Scientist: The target is a DUF6508 domain-containing protein from Bacillales: MEFRKALTETRFLIVFNWLDWLNEHEIYKDTGKDIITPIRNADMDTLRKLMTSYIRGDRFNEGLFIAVMKNGTVEAILKRVKELQG

The starting binder is this nanobody: QVQLVESGGGLVQTGGSLRLSCAASGRTSSINGMGWFRQAPGKEREFVSSINWLFHVIFYANSVKGRFTISRDNAKNTVYLQMNSLKAEDTAVYYCAAVEGGGILNYRPELADYWGQGTQVTVSS

Predicted structure:
Amino acid sequence: MEFRKALTETRFLIVFNWLDWLNEHEIYKDTGKDIITPIRNADMDTLRKLMTSYIRGDRFNEGLFIAVMKNGTVEAILKRVKELQG
Amino acid sequence: QVQLVESGGGLVQTGGSLRLSCAASGRTSSINGMGWFRQAPGKEREFVSSINWLFHVIFYANSVKGRFTISRDNAKNTVYLQMNSLKAEDTAVYYCAAVEGGGILNYRPELADYWGQGTQVTVSS
Repeated sequence: MEFRKALTETRFLIVFNWLDWLNEHEIYKDTGKDIITPIRNADMDTLRKLMTSYIRGDRFNEGLFIAVMKNGTVEAILKRVKELQG
Repeated sequence: QVQLVESGGGLVQTGGSLRLSCAASGRTSSINGMGWFRQAPGKEREFVSSINWLFHVIFYANSVKGRFTISRDNAKNTVYLQMNSLKAEDTAVYYCAAVEGGGILNYRPELADYWGQGTQVTVSS
């Protein structure tokens, strides 16, 4: 996927324990129906961790990244990244 | 130990609606996904729908897309399956399933860590 290659080339993805991070951060685990609102208020580090989690999690979960692309989560992350870059 | 209890099954006519519920209890803190499979007599258990709150994704089998809606009540560890426009081929025992950790329920029953006992849905003409 060309988008995944762009994330790698820009070094947006980071090395960390994404499963532990997701389990420890209830705002992104237990937001109920709406993850978009927390994303709108996230800092760059959080956005990188979320995107990394989806890319890395997709290695073990067929269809995960396509699902987060289709449901608007990736779009919200990218929109917030642009806001923070200025 | 996690227990899953389904409810809401029954008899309904073609074109009708039912709402299934699955309540999780016990050590539920590691559960990040729940969903529904169904099994008609003489057939293999097949995926229907799932919701995952670790990754905030929802999946539907093609045969139910547009007719069924899965949802979750965070406060009660409960997922729901709203089944509309029911057809005779939807007749089956519907099983709730749950997955721990970083896994997703997506088409493969062997990925489930816990199962409910099932609730019968019968769609008659």

Every structure and change in binding discussed here is a prediction rather than a measurement.

Numbering each chain sequentially, what happens in the first round, with histidine in place of the binder's Phe59?

Colleague: The modelled interface deteriorates sharply. Phe59, in CDR2, rests against the target's Gly63 and Ala67, whereas the histidine variant cannot be placed reliably on the target. A more polar ring probably suits that nonpolar patch poorly. The starting design remains the parent, the one each new swap is made on.

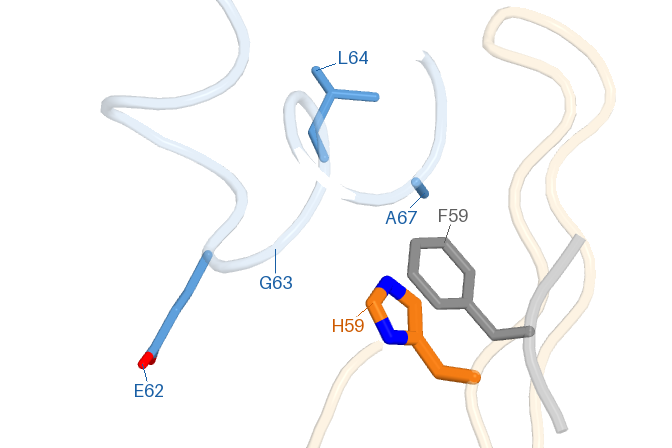
Histidine (orange) in place of the binder's Phe59 (gray), with the target's Glu62, Gly63, Leu64 and Ala67 in blue. The close-ups each come from a single predicted structure, whose polar contacts are dashed; some don't hold up in repeat predictions, and the text doesn't count them.

Scientist: What about glycine in place of His56, also in CDR2?

Colleague: That ranks higher and becomes the parent. His56 lies against the target's Tyr28 and Ile35, hydrogen bonding to the Tyr28 backbone and, through its own backbone, to Asn71. Glycine only grazes them. The binder's Leu54 gains contact with target Asn23, while its Trp53 and Val57 ease away from target Lys29 and Ala67, respectively. Glycine's small size or backbone freedom may let the loop settle more comfortably.

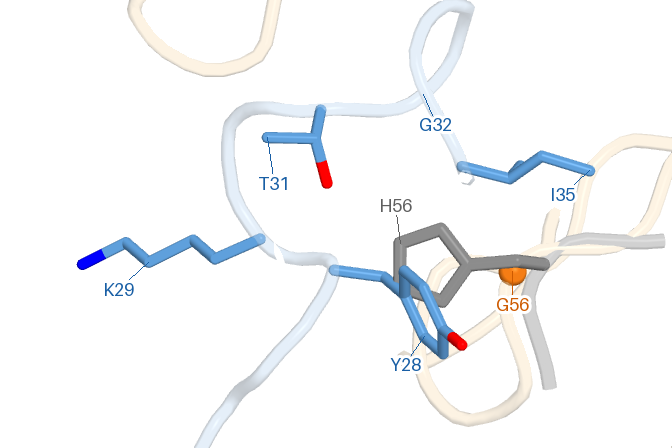
Glycine in place of His56, near the target's Tyr28, Lys29 and Ile35.

Scientist: And arginine in place of Asn32, in CDR1?

Colleague: Predicted binding is reduced, so Asn32 stays. Either residue hydrogen bonds to the target's Asn23. The binder even gains a bond from its Phe55 backbone to target Tyr54 and a salt bridge from its Arg108 to target Glu62, so the contacts don't explain the decline.

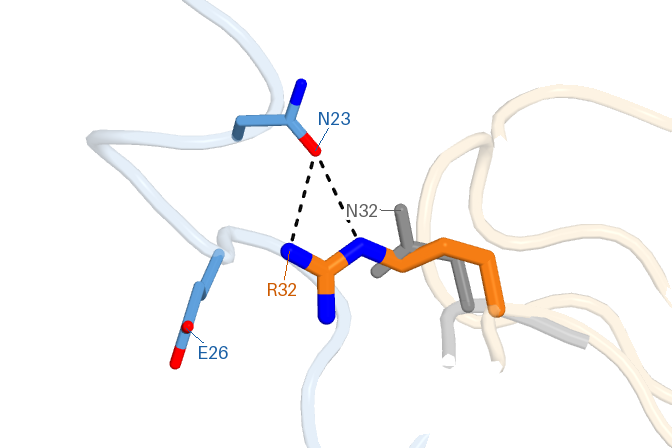
Arginine in place of Asn32, with the target's Asn23 and Glu26.

Scientist: Suppose the binder takes histidine in place of Phe55, isoleucine in place of Val57 and serine in place of Gly102.

Colleague: It ranks far lower and is dropped. In the parent, Phe55 nestles among the target's Trp18, Leu22, Tyr54 and Leu64, Val57 also meets Leu64, and the backbone of Gly102 in CDR3 bonds to target Asn61. The variant has no dependable binding arrangement. Polar histidine in that hydrophobic pocket is a plausible cause, but the swaps can't be separated.

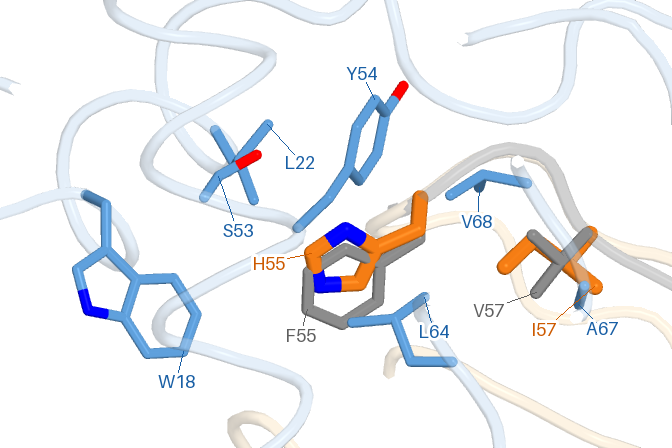
Histidine in place of Phe55 and isoleucine in place of Val57, with the target's Trp18, Leu22, Tyr54 and Leu64.

Scientist: How does tyrosine in place of Ile51 in CDR2 fare?

Colleague: It is predicted to bind worse, and the parent stands. Ile51 has no lasting contact with the target, while tyrosine touches the target's Asp30 and hydrogen bonds to it. That bond may not repay the cost of stripping water from a charged residue.

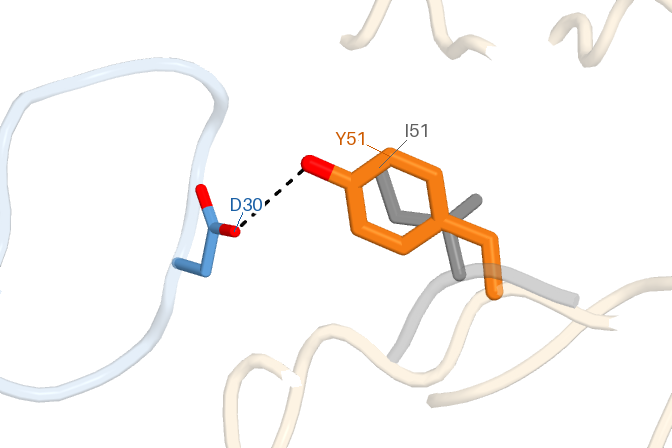
Tyrosine in place of Ile51, beside the target's Asp30.

Scientist: What if the binder has serine in place of Phe55, tyrosine in place of Val57 and leucine in place of Gly102?

Colleague: Predicted binding falls steeply, and none is kept. The model can't settle on a placement, so the new contacts are unknown. Serine could hardly fill the pocket that Phe55 occupies, though extra bulk near the target's Leu64 or Asn61 might also contribute.

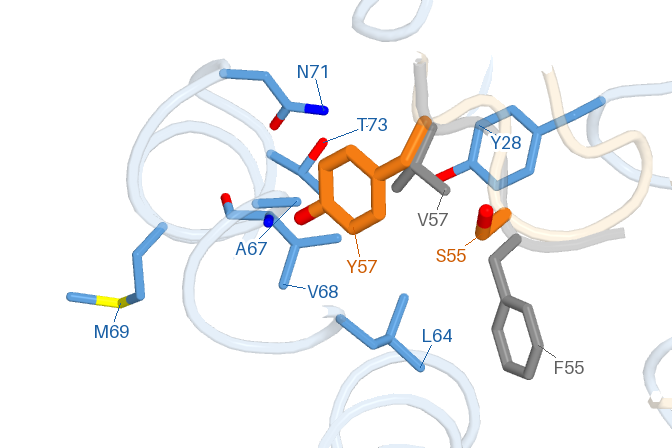
Serine in place of Phe55 and tyrosine in place of Val57, overlaid on the parent's pose, with the target's Tyr28, Leu64, Ala67 and Asn71.

Scientist: In CDR3, what does glycine in place of Tyr107 do?

Colleague: The design ranks lower, so Tyr107 stays. Neither residue holds steadily to the target, which leaves no direct explanation. The tyrosine might help support the loop's shape.

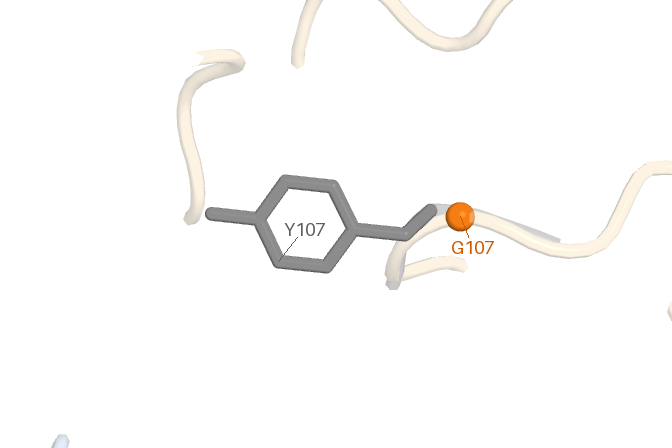
Glycine in place of Tyr107, with no target residue near enough to draw.

Scientist: And methionine in place of Trp53, in CDR2?

Colleague: The modelled interface deteriorates badly, and the swap is discarded. Trp53 only brushes the target's Tyr28 and Lys29, yet with methionine no convincing complex emerges. Such light contact doesn't account for the loss; perhaps the large ring braces the binder's own loops.

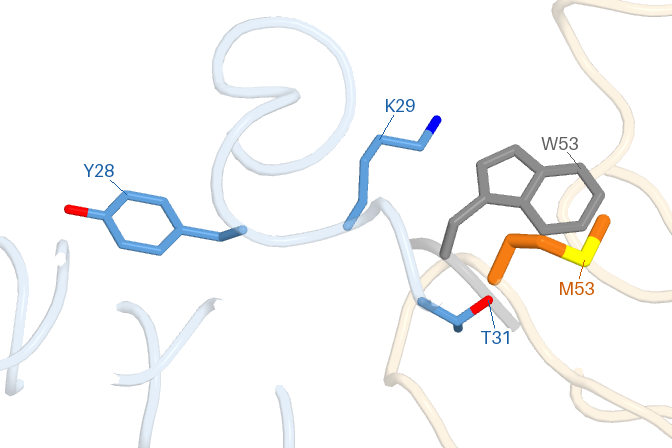
Methionine in place of Trp53, near the target's Tyr28, Lys29 and Thr31.

Scientist: What comes of arginine in place of Gly103, in CDR3?

Colleague: Predicted binding is improved, and Arg103 joins Gly56 in the parent. Like the glycine, it merely skims the target's Asn61, so the contacts leave this gain unexplained.

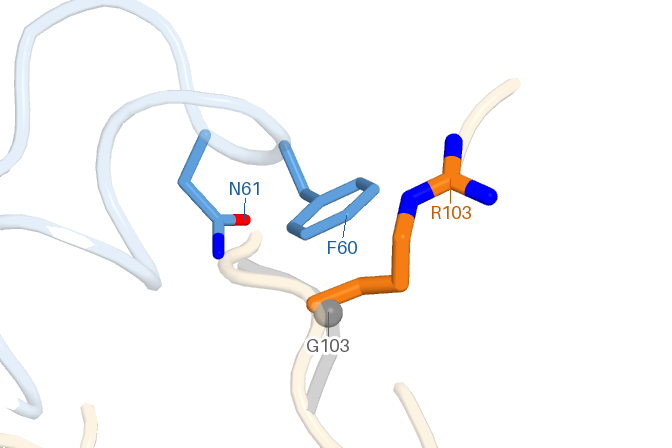
Arginine in place of Gly103, with the target's Phe60 and Asn61.

Scientist: How about serine in place of the binder's Gly56?

Colleague: It ranks lower, so glycine is retained. Where glycine makes only glancing contact, serine bonds to the target's Tyr28 backbone and, through its own backbone, to Asn71, much as histidine does. Meanwhile the binder's framework Arg72 loses its bond to the backbone of target Lys29. With both histidine and serine behind glycine, room or flexibility seems to matter more here than side-chain bonding.

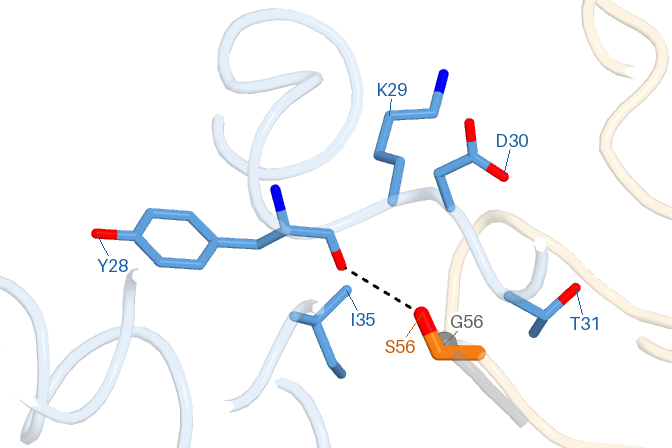
Serine in place of Gly56, with the target's Tyr28, Lys29 and Ile35.

Scientist: This round gives the binder arginine in place of Asn32, tyrosine in place of Ile51 and tryptophan in place of Phe55. What happens?

Colleague: The modelled interface improves, and all three enter the parent. Arg32 keeps the bond to target Asn23 and adds a salt bridge to Glu26. Tyr51 bonds to the backbone of target Gly32, where isoleucine has no steady partner. Trp55 keeps phenylalanine's contacts with the target's Trp18, Leu22, Tyr54 and Leu64, trades Gly57 for Ser53, and bonds through its backbone to Tyr54.

Arg32 and Tyr51 each rank lower alone on an earlier parent, but here they find new partners, suggesting that their value depends on context. Trp55 never appears alone, so no single swap gets the credit.

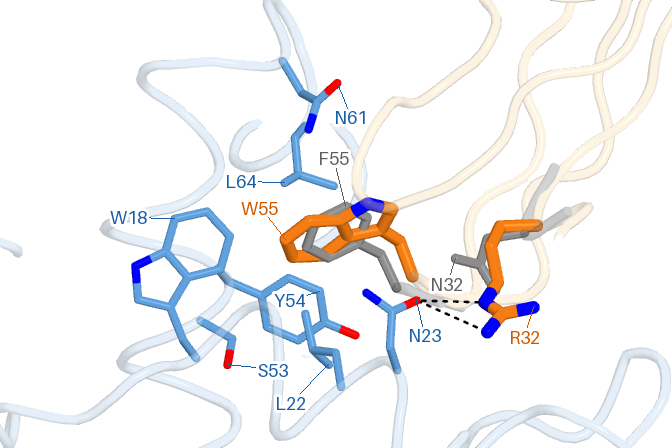
Tryptophan in place of Phe55 and arginine in place of Asn32, with the target's Trp18, Leu22, Asn23, Ser53, Tyr54 and Leu64.

Scientist: Next door in CDR2, what about isoleucine in place of Leu54?

Colleague: That is predicted to bind worse, and leucine stays. Both lie against the target's Leu22 and Asn23, so the partners don't explain it. Isoleucine branches closer to the backbone, which may fit this loop less well.

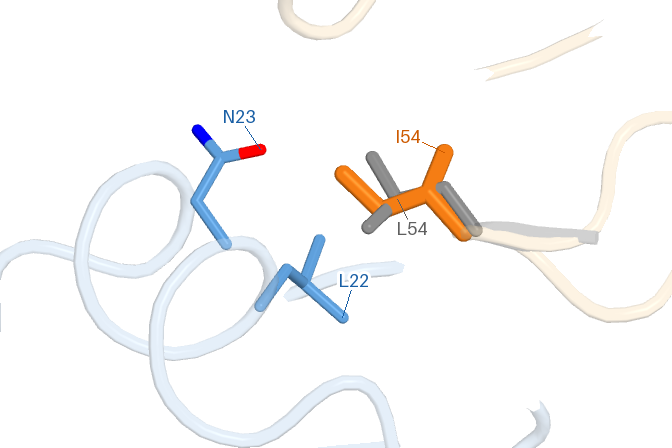
Isoleucine in place of Leu54, beside the target's Leu22 and Asn23.

Scientist: And a binder with valine in place of Leu54, isoleucine in place of Gly102 and phenylalanine in place of Ile104?

Colleague: Predicted binding is greatly reduced, so the parent holds. Val54 still reaches target Leu22 but no longer Asn23. Ile102 keeps the backbone bond to target Asn61 and adds contact with Leu19 and Phe60, while Phe104 preserves isoleucine's contacts with target Asn61 and Leu64. Elsewhere, the binder loses the Arg32 salt bridge, the Tyr51 hydrogen bond and Val57's contact with target Ala67. Together the swaps may shift how the nanobody sits.

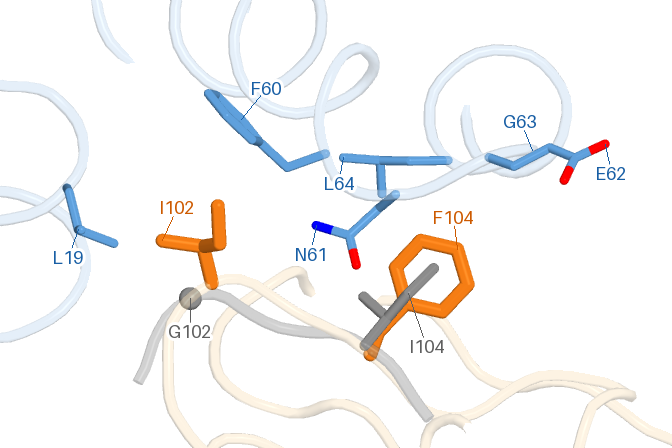
Phenylalanine in place of Ile104 and isoleucine in place of Gly102, with the target's Leu19, Phe60, Asn61 and Leu64.

Scientist: What follows from isoleucine in place of the binder's Tyr51, glycine in place of Asn106 and arginine in place of Tyr107?

Colleague: The variant ranks much lower and is set aside. The parent's Tyr51 and Asn106 bond to the target backbone at Gly32 and Glu62, respectively, and the variant has no trustworthy placement. Neither replacement has a side chain able to make those bonds, which may matter, though Arg107 could share the blame.

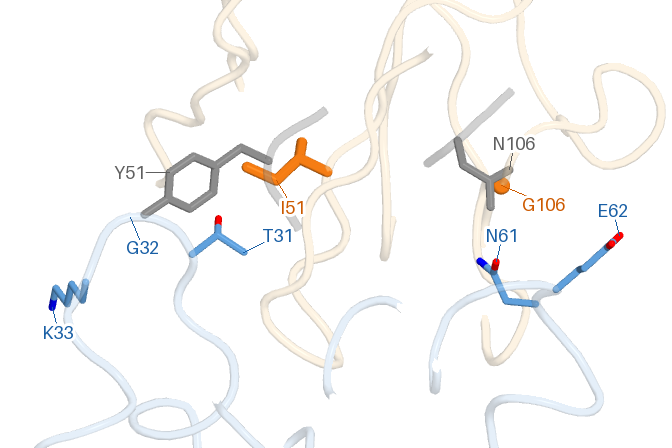
Isoleucine in place of Tyr51 and glycine in place of Asn106, with the target's Gly32, Lys33, Asn61 and Glu62.

Scientist: How does alanine in place of Leu111 in CDR3 compare?

Colleague: Predicted binding is essentially unchanged, and the parent keeps leucine. Neither side chain engages the target consistently, which fits a position outside the interface.

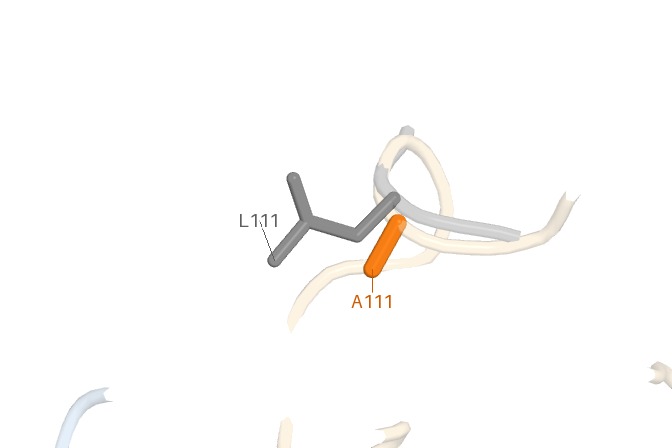
Alanine in place of Leu111, with no target residue close enough to show.

Scientist: And leucine in place of the binder's Tyr51?

Colleague: The modelled interface deteriorates severely, so tyrosine remains. The bond to the target's Gly32 backbone disappears, and leucine finds no stable contact instead. This lone swap suggests that tyrosine's reach and hydroxyl matter in this parent, even though tyrosine is unfavorable in the earlier setting where it meets target Asp30.

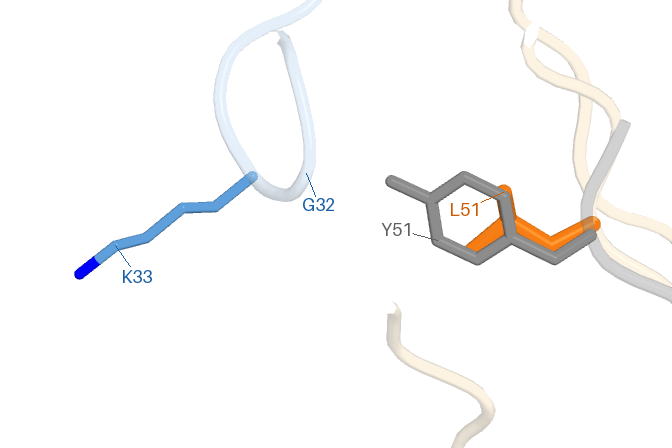
Leucine in place of Tyr51, near the target's Gly32 and Lys33.

Scientist: What about phenylalanine in place of the binder's Ile104 on its own?

Colleague: It is predicted to bind far worse and isn't kept. Both residues lean on the target's Asn61 and Leu64 and bond to Asn61 through their backbone, but the binder's Val57 now loses contact with Leu64. The larger ring may crowd that shared surface, which would also fit the poor result of the combination containing it.

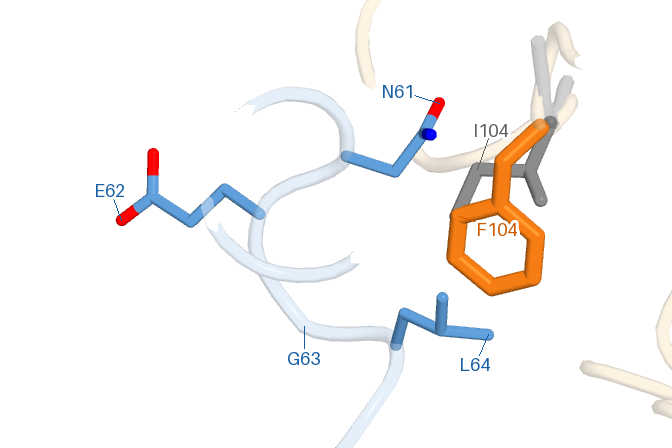
Phenylalanine in place of Ile104, with the target's Asn61, Glu62, Gly63 and Leu64.

Scientist: Which design comes out best overall?

Colleague: The parent carrying Arg32, Tyr51, Trp55, Gly56 and Arg103. It ranks far higher than the start, and its interface is predicted with confidence. Its sequence is: QVQLVESGGGLVQTGGSLRLSCAASGRTSSIRGMGWFRQAPGKEREFVSSYNWLWGVIFYANSVKGRFTISRDNAKNTVYLQMNSLKAEDTAVYYCAAVEGGRILNYRPELADYWGQGTQVTVSS

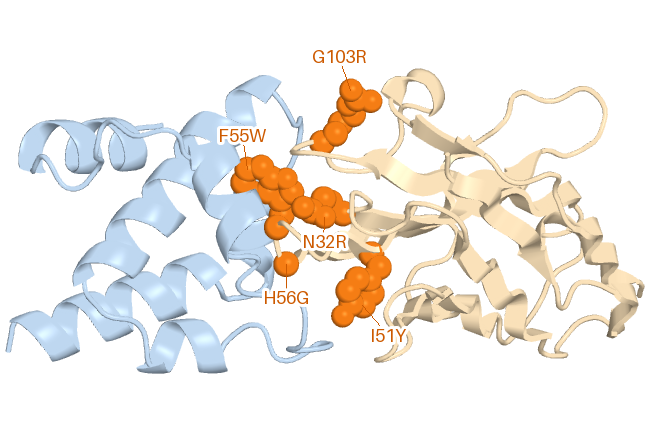
The whole final complex, with the target pale blue, the binder pale orange and the side chains that differ from the start as orange spheres.

Scientist: So what does this target want from a binder?

Colleague: The predictions favor a hydrophobic center built mainly from CDR2. A large aromatic at binder position 55 sits among the target's Trp18, Leu22, Tyr54 and Leu64. Around it, the binder's Leu54 covers target Leu22, its Val57 and Ile104 share Leu64, and its Phe59 lies over Gly63 and Ala67. Glycine is preferred at binder position 56 and, for unclear reasons, arginine at 103.

At the rim, they favor polar groups that reach specific partners. In combination with Trp55, the binder's Arg32 meets target Asn23 and Glu26, and its Tyr51 meets the Gly32 backbone. Its Arg72 and Asn106 bond to the target backbone at Lys29 and Glu62, while the backbones of its Gly102 and Ile104 hold target Asn61.

On the binder, the predictions argue against histidine at 59, isoleucine at 54, serine or histidine at 56, leucine at 51 and phenylalanine at 104. Smaller polar residues at 55 also look unfavorable, though they appear only in combinations. Trp53 and Tyr107 seem worth keeping despite making little or no contact with the target.